Substitutions in a minibinder against a Streptomyces PqqD family peptide modification chaperone

This site on a Streptomyces PqqD family peptide modification chaperone poses a twofold chemical problem. An exposed strand edge offers backbone groups for hydrogen bonding, while the aromatic and aliphatic side chains beside it offer nonpolar surface to shield from water.

Target sequence, possibly a single domain: MLTVAPGVYHADTEQGTAILNTRTGQWLSLAPAATQVWREALRHGSVDGLADRIAVPAGLDPAATQAAVARCVAALLEHGVLIDVARPVARRRRRWWR

Starting binder, 66 residues: DIKVYQLSKELLKEIKSFLEEMKKINFEELMEEKLSKIKKKLREEGYSKQEANSIKAILIKAVENQ

A model of the two together, with the target as the first chain:
Amino acid sequence: MLTVAPGVYHADTEQGTAILNTRTGQWLSLAPAATQVWREALRHGSVDGLADRIAVPAGLDPAATQAAVARCVAALLEHGVLIDVARPVARRRRRWWR
Amino acid sequence: DIKVYQLSKELLKEIKSFLEEMKKINFEELMEEKLSKIKKKLREEGYSKQEANSIKAILIKAVENQ
Repeated sequence: MLTVAPGVYHADTEQGTAILNTRTGQWLSLAPAATQVWREALRHGSVDGLADRIAVPAGLDPAATQAAVARCVAALLEHGVLIDVARPVARRRRRWWR
Repeated sequence: DIKVYQLSKELLKEIKSFLEEMKKINFEELMEEKLSKIKKKLREEGYSKQEANSIKAILIKAVENQ
């Protein structure tokens, strides 16, 4: 599950999205395409299906779009503005749900 | 697609101080005075007007979401 890292702040801007990481002092400016990835990750906790939703209406190659989305997620993780939190209950589902 | 910037240590410290102070006191006039000072320092460090406004937007939203 993708989520905003601790100490990270973000806002909509005219260009797309700005993200500040107060732990590192880095900040990022996202263009519209990267903004879509960021918003999807925050809204849904994953980017599953996003590449198809982008590529099909625009007439783009879905495989190339998937690779671009994956690279964008990897970059956001590398800069520490996203974190991938283990999904709750995967191993303990039967115990918790009874 | 993604532009990456590094804030100076001095400016990062001032931004962190701003965020902590605004948790305790949220007067709009005080916030605007401090944001203006931060924006001025960003411009002095070479950030464009648009880039400085991006940081300002982040800080305003952070205070509003307290």

Every structure and outcome here was computed, and no affinity was measured. In the starting model, the binder's N-terminal strand paired with the target strand carrying Trp27 and Ser29, and its third helix covered target Tyr9, Leu20 and Trp27. Each binder variant was made from and compared with the parent, meaning the best design so far.

The first variant, p.Ile15Met with p.Ile58Asn, was predicted to destabilize the complex severely. Binder position 15 only grazed target Leu20 with either side chain. Binder Ile58, in the third helix, had rested against target Tyr9, His10, Ala18, Ile19 and Leu20. Asparagine kept only the Ala18 packing, and hydrogen-bonded to target Trp27 and the Leu20 backbone. These bonds probably could not repay the lost nonpolar contact.

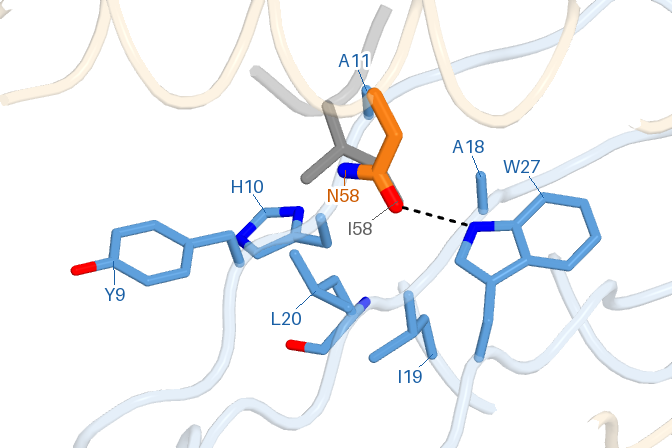
Binder p.Ile58Asn, old side chain gray and new orange, with target residues including Tyr9, Ala18, Leu20 and Trp27 in blue. In every panel, a dashed line is a polar contact in that particular model; the discussion ignores those that don't recur across predictions.

Pairing p.Leu7Ser with p.Lys61Tyr was strongly disfavored by the calculation. Binder Leu7, just past the strand, had lain against target Trp27, and binder Lys61, in the third helix, had hydrogen-bonded to target His10. Serine offers an indole ring little cover, but the variant could not be placed reliably, so its contacts were unknown.

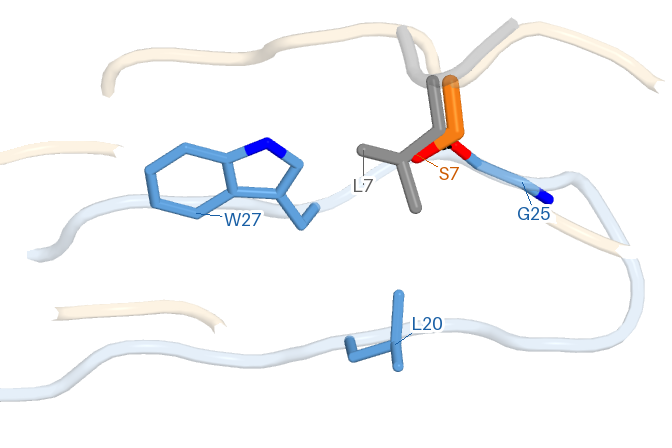
Binder p.Leu7Ser with target Leu20, Gly25 and Trp27.

The combination of p.Val4Thr and p.Ile55Trp was predicted to be very damaging. The binder strand's Val4 had touched target Gln26, Leu28 and His79, while the third helix's Ile55 had met target Trp27. No trustworthy arrangement emerged, leaving added polarity and crowding as conjectures.

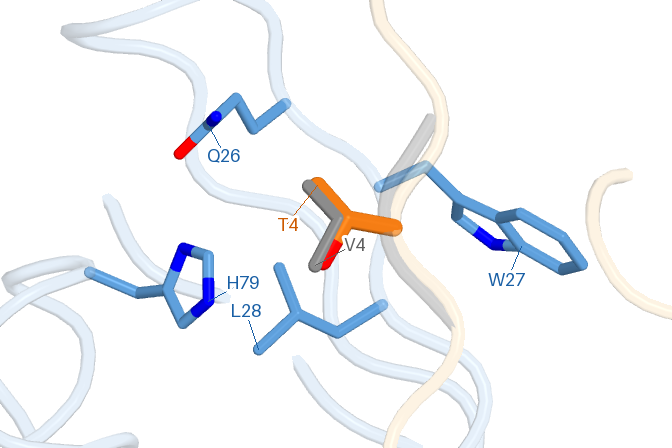
Binder p.Val4Thr with target Gln26, Trp27, Leu28 and His79.

Together, p.Lys3Tyr and p.Lys61Asn were predicted to be tolerated, without gain. Binder Tyr3 kept the backbone bond to target Ser29 and added packing there. Binder Asn61 still bonded to the target His10 backbone but gave up lysine's other contacts. These changes may have been minor or may have cancelled.

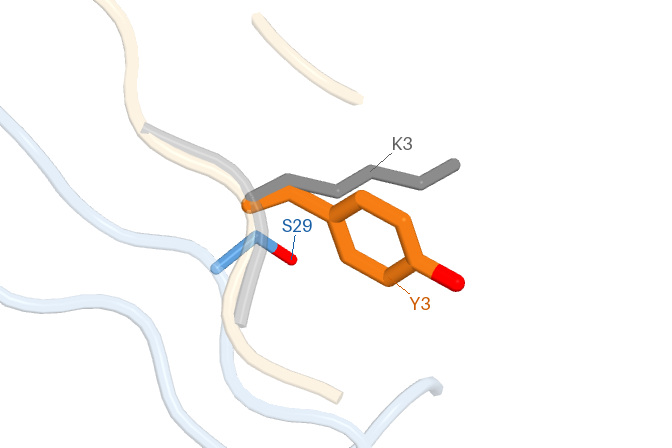
Binder p.Lys3Tyr beside target Ser29.

With p.Lys3His and p.Ile55Phe, the prediction was essentially unchanged. Binder His3 preserved the strand pairing, which uses main-chain atoms. Binder Phe55 reached target Leu20 as well as Trp27, perhaps offsetting packing lost elsewhere on target Tyr9, Thr22 and Trp27.

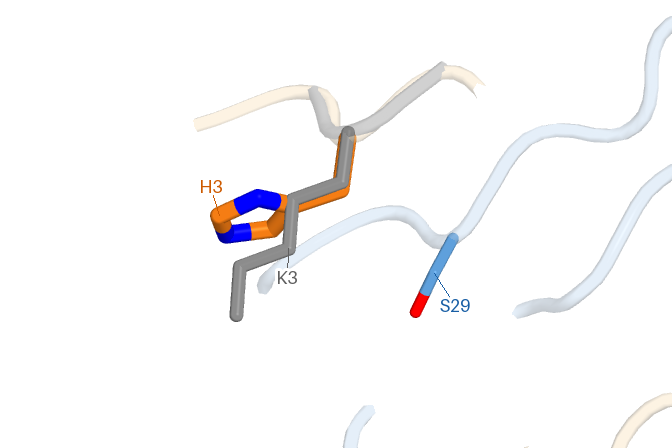
Binder p.Lys3His beside target Ser29.

The variant carrying p.Leu7Tyr and p.Lys61Gln was predicted to destabilize the complex. Binder Tyr7 spread onto target Leu20, Gly25 and Gln26 and bonded to the Asn21 backbone. However, binder Gln61 lacked the bonds to target His10, and binder Lys16 lost its bond to target Thr22. The larger ring may have displaced the first helix.

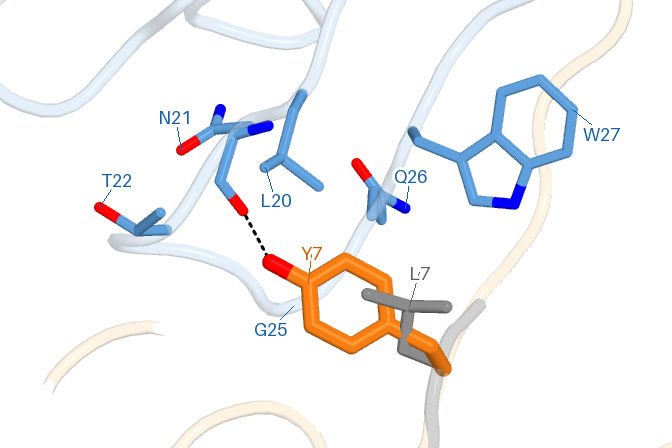
Binder p.Leu7Tyr with target Leu20, Asn21, Gly25, Gln26 and Trp27.

Introducing p.Tyr5Glu and p.Lys16Arg made little computed difference. Binder Glu5 retained both the backbone bond and the packing with target Trp27. In the binder's first helix, Arg16 bonded to the backbones of target Thr22 and Arg23, as suits a guanidinium group, possibly balancing contacts lost elsewhere.

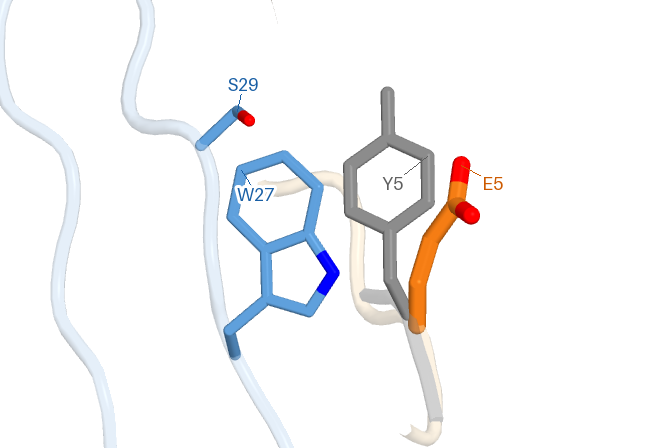
Binder p.Tyr5Glu with target Trp27 and Ser29.

Next, p.Ile55Tyr with p.Ala62Met was disfavored by the calculation. Binder Tyr55 stayed on target Trp27. Binder Ala62, in the third helix, had touched only target Tyr9, whereas methionine stretched across the sheet to Trp27. Binder Tyr47 and Glu51 came off that tryptophan, suggesting that the added bulk changed how the helix sat.

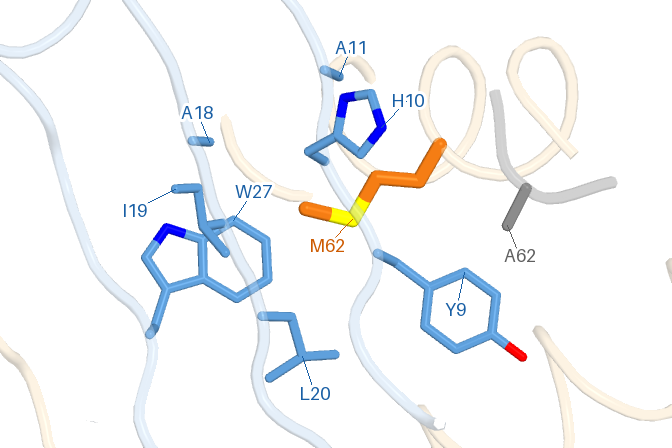
Binder p.Ala62Met with target Tyr9, His10, Ala18, Ile19, Leu20 and Trp27.

The substitutions p.Lys3Arg and p.Ile58Val were predicted to stabilize the complex, and this variant replaced the starting design as parent. Binder Arg3 kept the backbone bond to target Ser29. Binder Val58 held isoleucine's contacts except target Ile19, while binder Lys61 lost its bond to the target His10 backbone. A smaller nonpolar residue may fit more comfortably, but the contacts did not explain the gain or assign it to either substitution.

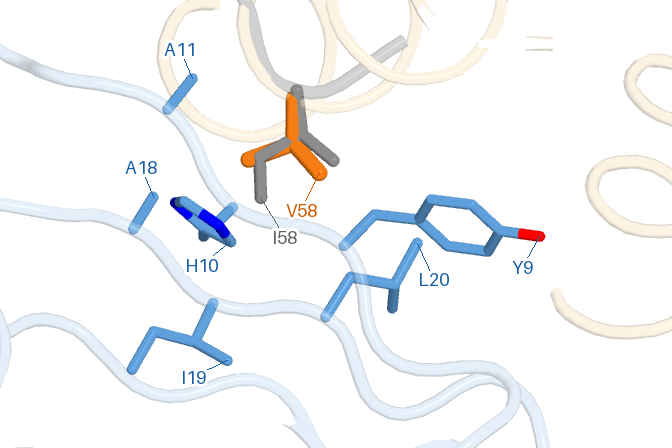
Binder p.Ile58Val with target Tyr9, His10, Ala18, Ile19 and Leu20.

Adding p.Tyr5Trp and p.Asn26Pro was predicted to be advantageous, and both were carried into the new parent. Binder Trp5 maintained pairing and packing with target Trp27, and its broader ring also covered target Ser29. Binder position 26 made no lasting target contact before or after, though proline might stiffen its loop. Either substitution could have contributed.

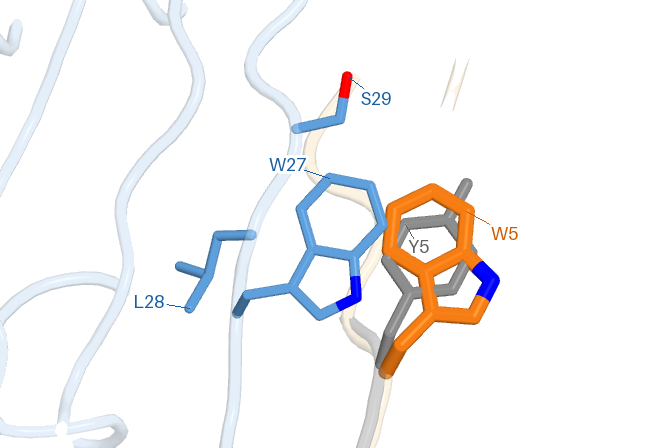
Binder p.Tyr5Trp with target Trp27, Leu28 and Ser29.

On this parent, p.Gln50Ala with p.Lys61Arg was computed to be neutral. Shortening binder Gln50, in the third helix, left only a glancing contact with target Gln15. Binder Lys61 by now touched just target Ala11, and arginine did the same.

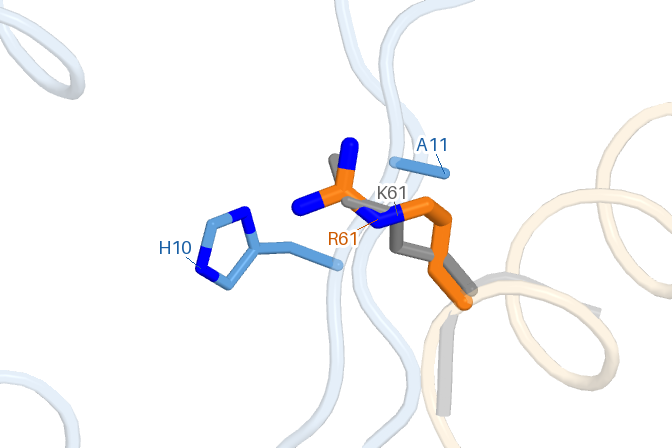
Binder p.Lys61Arg with target His10 and Ala11.

Combining p.Gln50Ala with p.Ser54Ala left the prediction about level. Binder Ala50 this time stayed against target Gln15, while binder position 54 exchanged target Trp27 for Thr13. Neither polar side chain appeared essential.

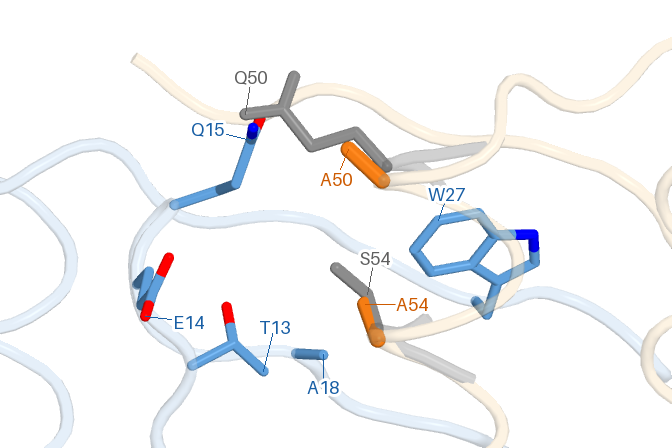
Binder p.Ser54Ala and p.Gln50Ala with target Thr13, Gln15 and Trp27.

The reversion p.Trp5Tyr, made alongside p.Lys61Arg, was predicted to be tolerated but no better. Binder Tyr5 kept target Trp27 and released Ser29, and binder Arg61 remained on target Ala11. This cast doubt on crediting tryptophan alone for the earlier gain.

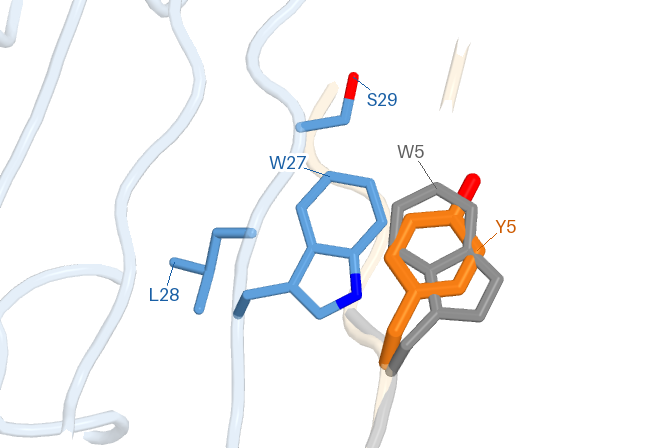
Binder p.Trp5Tyr with target Trp27, Leu28 and Ser29.

A variant with p.Tyr47Met and p.Ile55Val was predicted to be highly damaging. Both new residues, in a binder loop and the third helix respectively, still met target Trp27. Yet binder Trp5 and Leu7 no longer lay against that ring, and Trp5 also left target Ser29. Less bulk on one side of the target indole may have disturbed packing on the other.

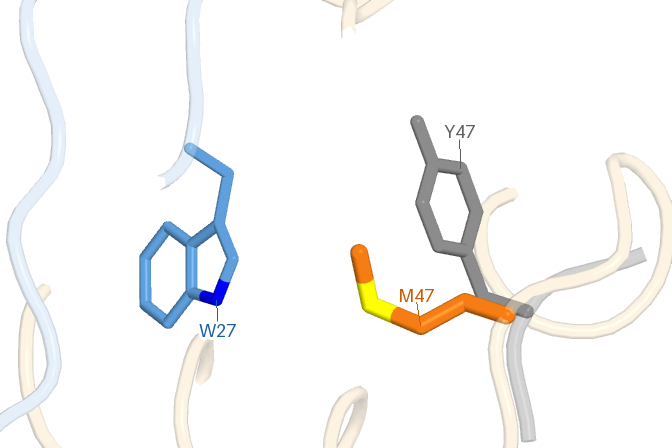
Binder p.Tyr47Met beside target Trp27.

For p.Phe27Asp with p.Lys61Arg, the calculation showed no real preference. Binder position 27, in a loop, had no persistent target contact with either residue, which may be why a charge was accepted. Binder Arg61 stayed on target Ala11, although binder Val58 lost target Leu20.

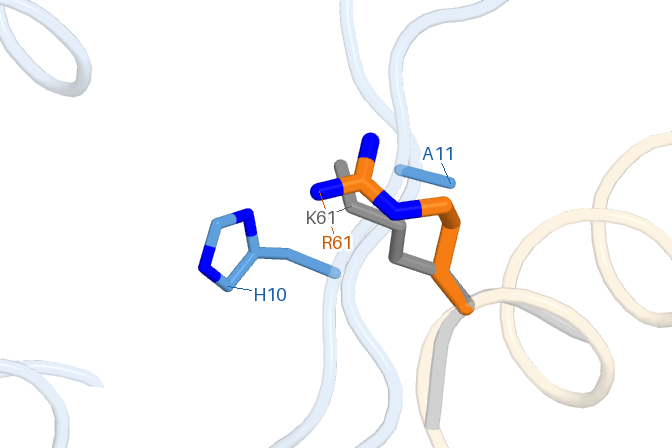
Binder p.Lys61Arg with target His10 and Ala11, the old binder superimposed on the new pose.

The pair p.Gln6Tyr and p.Ala62Ile was predicted to destabilize the complex. The binder strand's Gln6 had hydrogen-bonded to the backbones of target Thr24 and Gly25, whereas tyrosine engaged target Gln26 instead. Binder Ile62 still touched target Tyr9, but binder Lys16 and Leu19 parted from target Thr22 and Tyr9, respectively. Either larger residue might have shifted the first helix.

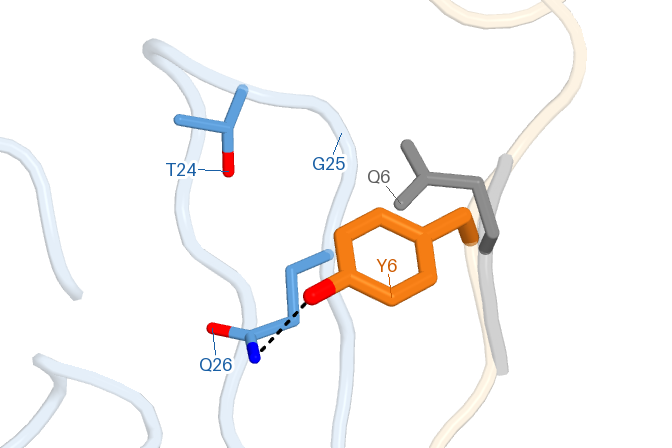
Binder p.Gln6Tyr with target Thr24, Gly25 and Gln26.

The best design overall carried p.Lys3Arg, p.Tyr5Trp, p.Asn26Pro and p.Ile58Val. The calculation strongly favored it over the start, and its interface was modelled with confidence.

Final sequence: DIRVWQLSKELLKEIKSFLEEMKKIPFEELMEEKLSKIKKKLREEGYSKQEANSIKAVLIKAVENQ

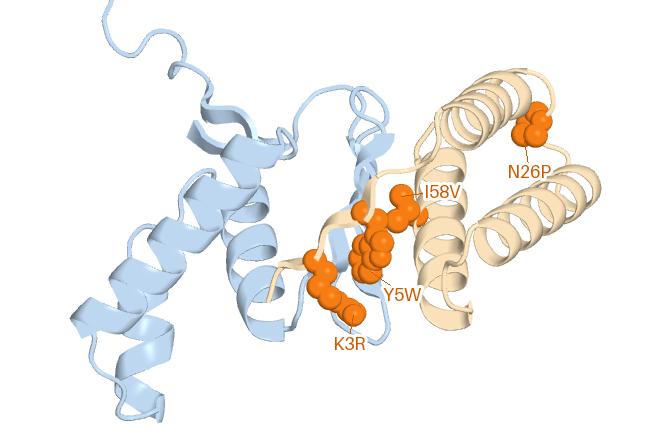
The final complex, with the target pale blue, the binder pale orange and side chains differing from the start as orange spheres.

For this target, the predictions favored a binder strand paired along target Gly25 to Ala31, with nonpolar binder Ile2 and Val4 against target Leu28 and binder Gln6 bonding to the target backbone. They also favored surrounding target Trp27 with binder Trp5 or Tyr5, Leu7, Tyr47 and a sizeable hydrophobic residue at 55, either isoleucine or phenylalanine. Over target Tyr9, they preferred compact nonpolar residues, as in binder Val58 and Ala62.

Binder positions 3, 5, 50 and 54 accepted other side chains, and 61 accepted asparagine or arginine. Disfavored variants had asparagine at 58, more bulk at 62, replacements for Val4, Gln6, Leu7 or Tyr47, or valine, tyrosine or tryptophan at 55. Each of these came with a second substitution, so they are provisional things to avoid.